# Substitutions in a nanobody against an Adhaeribacter DUF4890 protein

The target is a DUF4890 domain-containing protein from Adhaeribacter.

Target sequence: MKNLIFTFALILALTSGSAFAQSGNLDSRVANTTREMSAQLGLNESEYIKLKALNRERFSKAAQITSMYSNDVAMREMKLNELQNSFETELRAFLNPKQLESYAAYKESNASFTAFSDEEKK

Starting nanobody, numbered sequentially along the chain: QVQLQESGGGLVQPGGSLRLSCAASGLTFDSLLMSWYRQAPGKERELVATTYVGSDSTQYADSVKGRFTISRDNAKNTVSLQMNSLKPEDTAVYYCNLIEFLPGKPARYWGQGTQVTVSS

The two are predicted to dock like this:
């Protein structure tokens, strides 16, 4: 994953504070993450739309998990891991083999990129 | 531990055929991306053919379309590459590559390579 997107996503995570700010932060984070992933995977428009929907769902659910288990780190991490596995299963279902290779290479090149590193934070 | 055993390389004349095979053992999961790569002397390693067990989909490099066919035997976790109408440009070390989509992080494995030489 490109360092620019990590920096951008990290900055958004660090600036989140109010529900109003978090709503705008979510939309921007979804758009930017989807754009980067689409560029790395070479998605067509149909695949881009599917990925954007998946990213919105997983970021929204990650925020709910973080809020719900704010005082239980073990449960929060367990629930975020379950969410990540569900997302990756859905992603693999619509990627072709070359796109799957790119996804694997992307994860290898940046150890913190896909994990919910940003989504496992608050 | 995952191990890959490649076979089927050799010397062949232009226009000839070879069949490469790669058997995987020690797998934990069945969501597998199975690929063949090749590397000619002085060149970068390049993808030749790839197939995904989960969606039963297959893709090829443009340079081999219509001449090479990737196939797999899921019961034996074996992937094969049928190479027809071979050209001198196909001369390379061919590598089996397997990605196991484990929970959390994919695991990638490489074979040791098998030499294919196409010469008149």
């Amino acid at each position: 994953m490109k360092n620019l997107i990590f920096t951008f996503a990290l900055i958004l995570a660090l600036t989140s504070g109010s529900a109003f700010a978090q709503s705008g932060n979510l939309d921007s984070r979804v758009a930017n993450t989807t754009r980067e992933m689409s560029a790395q995977l070479g998605l067509n428009e149909s695949e881009y739309i599917k990925l954007k929907a998946l990213n919105r769902e997983r970021f929204s659910k990650a925020a709910q998990i973080t809020s719900m288990y704010s005082n239980d780190v073990a449960m929060r991490e367990m629930k975020l891991n379950e969410l990540q596995n569900s997302f990756e299963t859905e992603l693999r279902a619509f990627l072709n083999p070359k796109q799957l290779e790119s996804y694997a290479a992307y994860k290898e090149s940046n150890a913190s990129f896909t994990a919910f590193s940003d989504e496992e934070k608050k | 531990q995952v191990q890959l055993q490649e076979s089927g390389g050799g010397l062949v004349q232009p226009g000839g055929s070879l069949r490469l095979s790669c058997a995987a053992s020690g797998l934990t999961f069945d969501s597998l991306l199975m690929s063949w790569y090749r590397q000619a002397p002085g060149k970068e390693r390049e993808l030749v053919a790839t197939t995904y067990v989960g969606s039963d989909s297959t893709q090829y490099a443009d340079s081999v379309k219509g001449r090479f066919t990737i196939s797999r035997d899921n019961a034996k976790n074996t992937v094969s590459l049928q190479m027809n109408s071979l050209k001198p440009e196909d001369t390379a070390v061919y590598y089996c590559n397997l990605i196991e989509f484990l929970p959390g992080k994919p695991a990638r494995y490489w074979g040791q390579g098998t030499q294919v030489t196409v010469s008149s």

All structures and binding effects described here are computed, and none has been measured.

## Q59L + N97H + F101Q

Binder Q59, in CDR2, lies against target N96, P97 and K98 and hydrogen-bonds to the K98 backbone. In CDR3, N97 grazes target E101, while F101 rests on target R92 and L100.

Predicted affinity decreases sharply, so the starting design remains the incumbent. The variant cannot be placed reliably on the target. Losing both an amide hydrogen bond and an aromatic ring is a plausible cause, although the three effects cannot be separated.

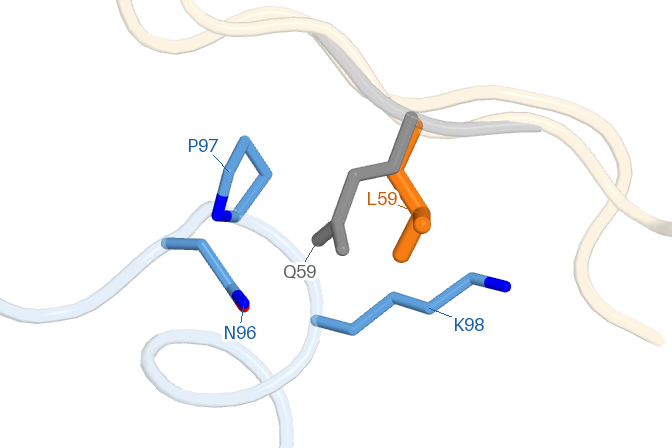
Q59L overlaid on the incumbent's pose, with the old side chain gray, the new one orange and target N96, P97 and K98 blue. Each close-up shows one of several predicted models, with close polar atoms joined by dashes; a bond that most other predictions lack is treated as absent in the text.

## I99V

Binder I99, in CDR3, sits against target A104, and valine shortens it by one carbon.

The variant scores above the starting design and becomes the incumbent. V99 only brushes target E101 and A104, but binder F101 now reaches A104. The smaller side chain may leave the ring room to settle against this helix.

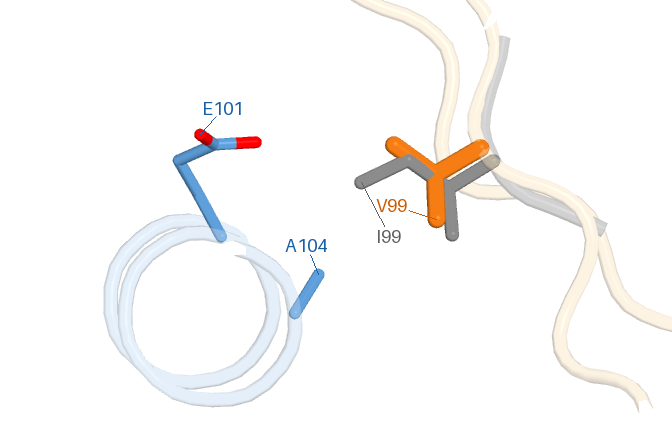
I99V beside target E101 and A104.

## L33N + G104Y + P106V

Binder L33, in CDR1, contacts target P97, L100 and E101. In CDR3, G104 skims target E88 and K107, and P106 meets target A104 and K107.

This variant is a much poorer predicted binder and is discarded. No dependable binding mode emerges. Asparagine may be too polar for the proline and leucine opposite it, and tyrosine may not fit where the loop had glycine.

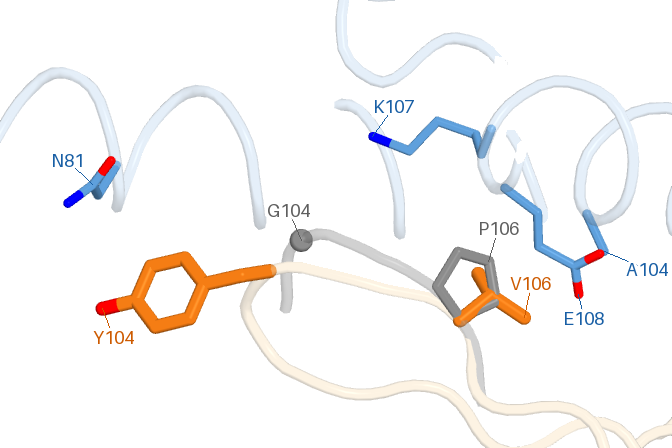
P106V and G104Y overlaid on the incumbent's pose, with target N81, A104, K107 and E108.

## S57I + T58V + P106V

In CDR2, S57 rests on target P97, which T58 touches only lightly. Binder P106 lies against target A104 and K107.

Predicted affinity increases, and all three substitutions carry forward. I57 covers target N96 as well as P97, while V58 makes no lasting contact. V106 meets target A104 and E108, and binder K105 loses its contact with E108. The larger nonpolar surface at position 57 may help, though it is not tested alone. Valine at 106 is evidently acceptable here, which suggests that L33N or G104Y hurt the previous variant.

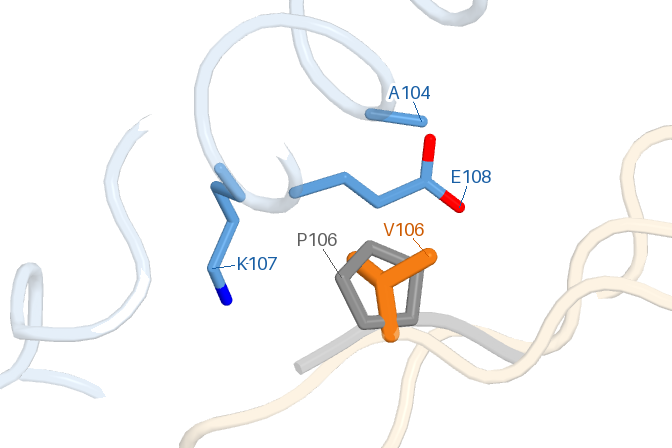
P106V beside target A104, K107 and E108.

## I57A + V106T

Binder I57 spans target N96 and P97, and binder V106 contacts target A104 and E108.

The pair scores below the incumbent and is dropped. A57 reaches only P97, while T106 hydrogen-bonds to target K107. Binder Y52 and V99 gain contacts with target P97 and A104, respectively. However, target K98 loses its packing with binder L47 and its hydrogen bonds with binder Q59 and Y60. These losses appear to outweigh the gains.

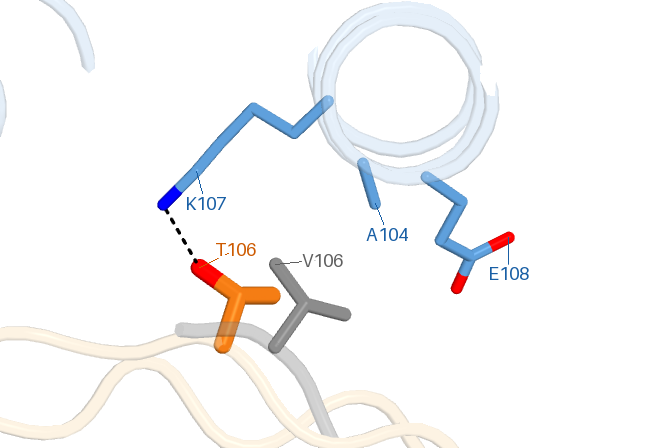
V106T beside target A104, K107 and E108.

## L33M + T50N

Binder L33 and T50, from CDR1 and CDR2, converge on target P97, and L33 also meets target L100 and E101.

The variant is predicted to bind far more weakly, and the incumbent stands. Its position on the target is too uncertain to assign contacts. Methionine is still nonpolar, so its different shape, the polar amide at position 50, or both may spoil the fit around the proline.

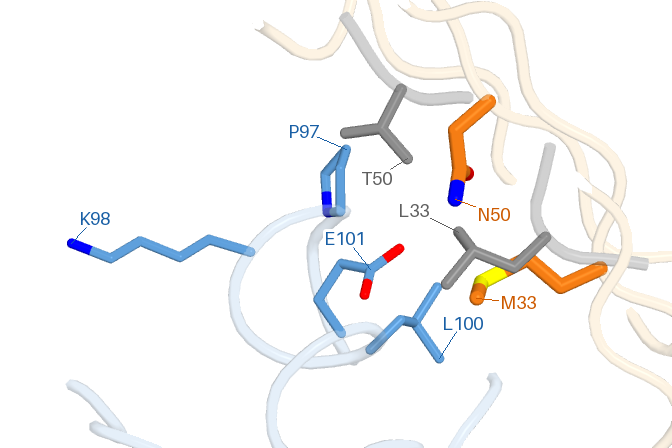
L33M and T50N with target P97, K98, L100 and E101.

## F29S + P103T

Binder F29, in CDR1, has no persistent target contact, and P103, in CDR3, just reaches target N85.

The result is a better predicted binder and the new incumbent. S29 stays off the interface, but T103 lies against target Q84 and N85 and hydrogen-bonds to N85. The backbone of binder G104 gains a hydrogen bond to target E88, and binder V99 closes on target A104. Replacing proline supplies a hydroxyl and frees the backbone, which probably suits this polar stretch of helix. An indirect contribution from F29S remains possible.

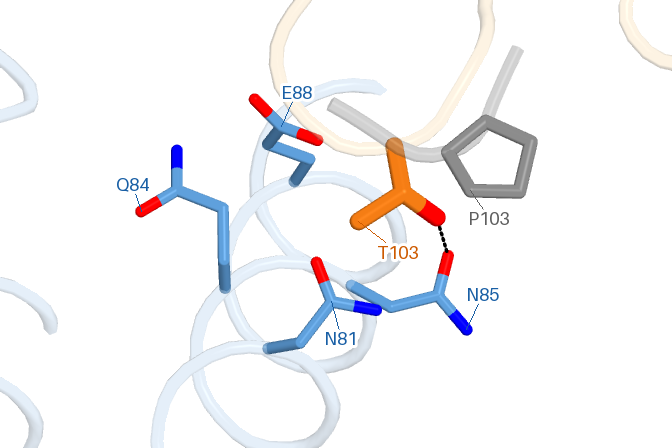
P103T with target N81, Q84, N85 and E88.

## E100L

Binder E100 lies in CDR3 and makes no sustained contact with the target.

With leucine there, predicted affinity decreases steeply, so glutamate stays. The leucine does not engage the target either, yet binder T103 loses its contact with target Q84 and its hydrogen bond to N85. The bond from binder G104 to target E88 also disappears. Glutamate may therefore support the loop shape that presents these neighbors: a residue can matter without touching the target.

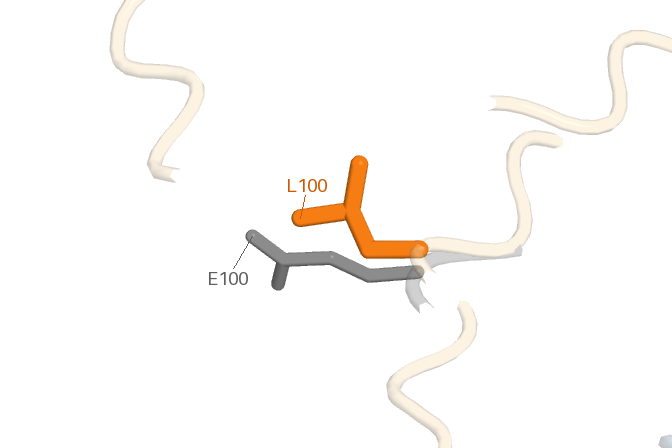
E100L, with no target residue close enough to be drawn.

## S55T + E100L

The same CDR3 substitution is now paired with one in CDR2. Neither binder S55 nor E100 consistently touches the target.

The variant scores far below the incumbent and is set aside. T55 gains a contact with target P97, but binder T103 loses its hold on target Q84 and N85, including the hydrogen bond. The added contact apparently cannot offset the disturbance that again accompanies E100L.

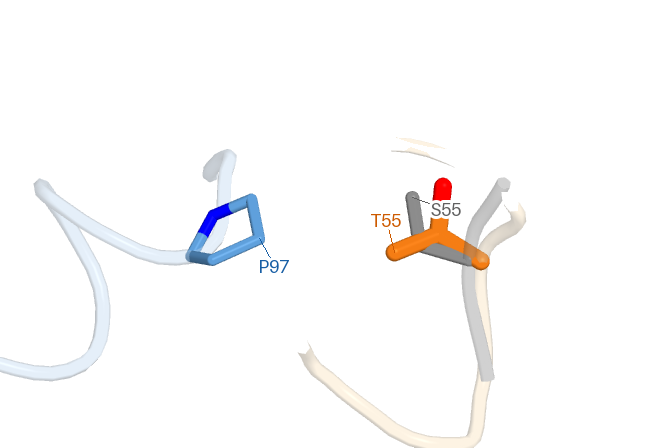
S55T beside target P97, with the incumbent overlaid on the variant's pose.

## S31N + I57S + T103P

Binder S31, in CDR1, grazes target R92. Binder I57 covers target N96 and P97, and binder T103 engages target Q84 and N85. The latter two return to their starting residues.

Much weaker binding is predicted, and none of the three is kept. N31 still only grazes R92, S57 merely brushes N96 and P97, and P103 retains a faint contact with N85. Binder Q59 loses its hydrogen bond to target K98, and binder F101 withdraws from target Y103 and A104. The reversions probably explain much of the loss, though S31N may contribute.

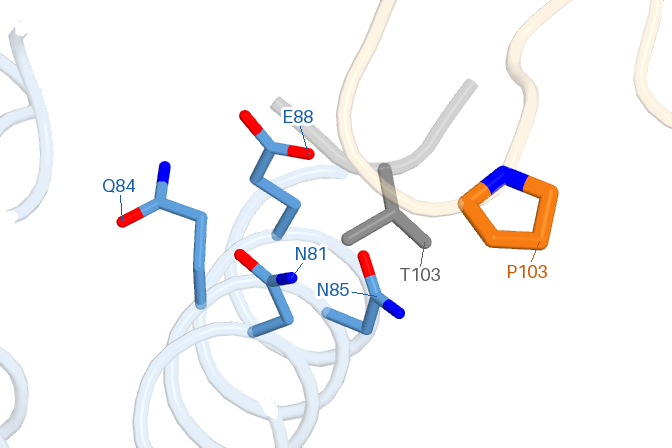
T103P with target N81, Q84, N85 and E88.

## L33G + I57P + G104P

Binder L33 contacts target P97, L100 and E101, and binder I57 meets target N96 and P97. The backbone of binder G104 hydrogen-bonds to target E88 and K107.

Predicted affinity decreases greatly, leaving the incumbent in place. No trustworthy complex is available to show why. Glycine removes the leucine side chain, while proline restricts the backbone and lacks an amide hydrogen, so any of the three could be responsible.

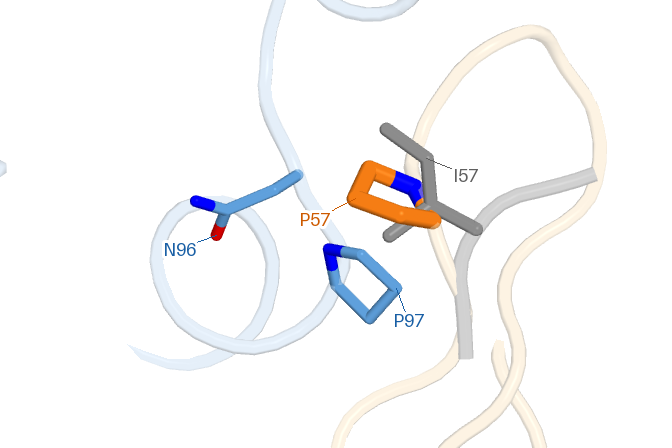
I57P overlaid on the incumbent's pose, beside target N96 and P97.

## S31L + E100L

Binder S31 has only a glancing contact with target R92, and binder E100 has no regular partner on the target.

This combination is a far poorer predicted binder and is rejected. Its placement is unresolved. Because E100L alone already carries a large penalty, the result says little about leucine at position 31.

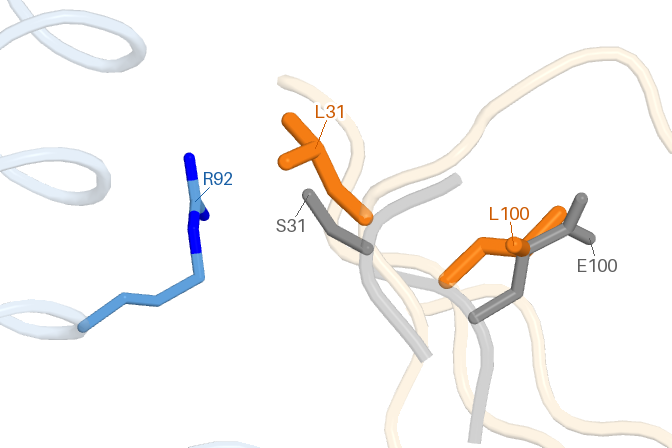
S31L and E100L, with target R92.

## T51K + F101Y + R108S

Binder T51, in CDR2, skims target P97. In CDR3, F101 contacts target R92, L100, Y103 and A104, while R108 forms salt bridges with target E101 and E108.

The variant scores far below the incumbent, which is retained. It has no well-defined binding mode. Serine cannot replace arginine's charge, tyrosine's hydroxyl may crowd the ring's site, and lysine may disturb CDR2, but their individual costs are unknown.

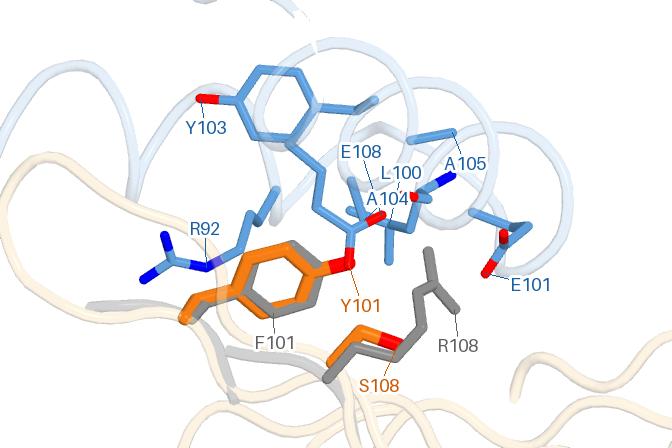
F101Y and R108S overlaid on the incumbent's pose, with target residues including R92, L100, E101, Y103, A104 and E108.

## G54P + S55T + D56G

Binder G54, S55 and D56 are consecutive CDR2 residues, none in stable contact with the target.

The variant is predicted to bind more tightly and takes over as the incumbent. T55 lightly touches target A93, while P54 and G56 remain off the interface. The contacts do not explain the gain, which might instead reflect a change in the loop's preferred shape.

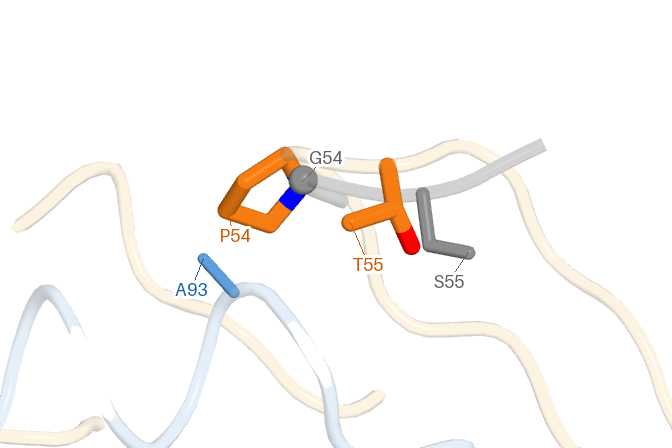
S55T and G54P near target A93.

## Q59R + R108K

Binder Q59 lies along target N96, P97 and K98 and hydrogen-bonds to the K98 backbone. Binder R108 pairs with target E101 and E108.

Predicted affinity decreases markedly, and neither substitution is adopted. The modelled complex is too uncertain to interpret. Arginine at 59 would bring positive charge near target K98, and lysine at 108 may span two glutamates less well than arginine's broad guanidinium group.

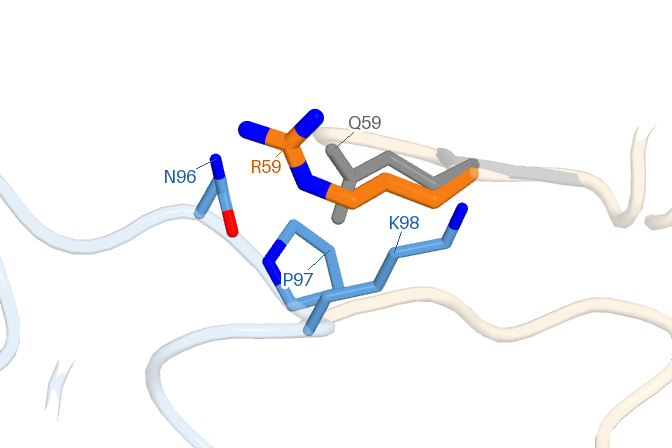
Q59R overlaid on the incumbent's pose, with target N96, P97 and K98.

## F29S + G54P + S55T + D56G + S57I + T58V + I99V + P103T + P106V

These accumulated substitutions define the best design of the series. It scores far above the starting nanobody, and its interface is predicted with confidence.

Final sequence: QVQLQESGGGLVQPGGSLRLSCAASGLTSDSLLMSWYRQAPGKERELVATTYVPTGIVQYADSVKGRFTISRDNAKNTVSLQMNSLKPEDTAVYYCNLVEFLTGKVARYWGQGTQVTVSS

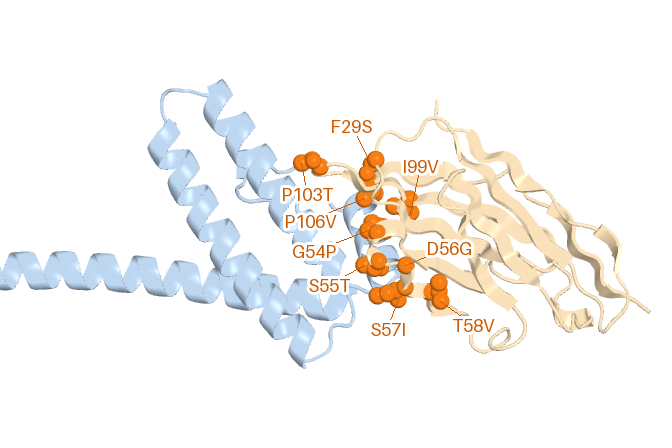
The final complex, with the target pale blue, the binder pale orange and side chains that differ from the start as orange spheres.

## What this target wants from a binder

The predictions favor close, largely nonpolar packing around target P97 and L100, supplied by binder L33, T50, Y52 and I57, with Y52 also hydrogen-bonding to target R92. Next to this patch, target K98 is held by binder L47, the neutral amide of Q59 and the backbone of Y60.

In CDR3, they favor phenylalanine at 101 against target R92, L100, Y103 and A104, with compact valines at 99 and 106 beside A104. Threonine at 103 and glycine at 104 provide hydrogen bonds to target N85 and E88, and arginine at 108 matches the charges of target E101 and E108. Proline, threonine and glycine at binder positions 54 to 56 are favored as a group, for reasons that remain unclear.

The clearest substitution to avoid is E100L in the binder, which lowers predicted affinity on its own. Variants that replace binder L33, Q59, F101, G104 or R108, or shrink I57, also fare poorly, although each of those warnings rests on several substitutions made together.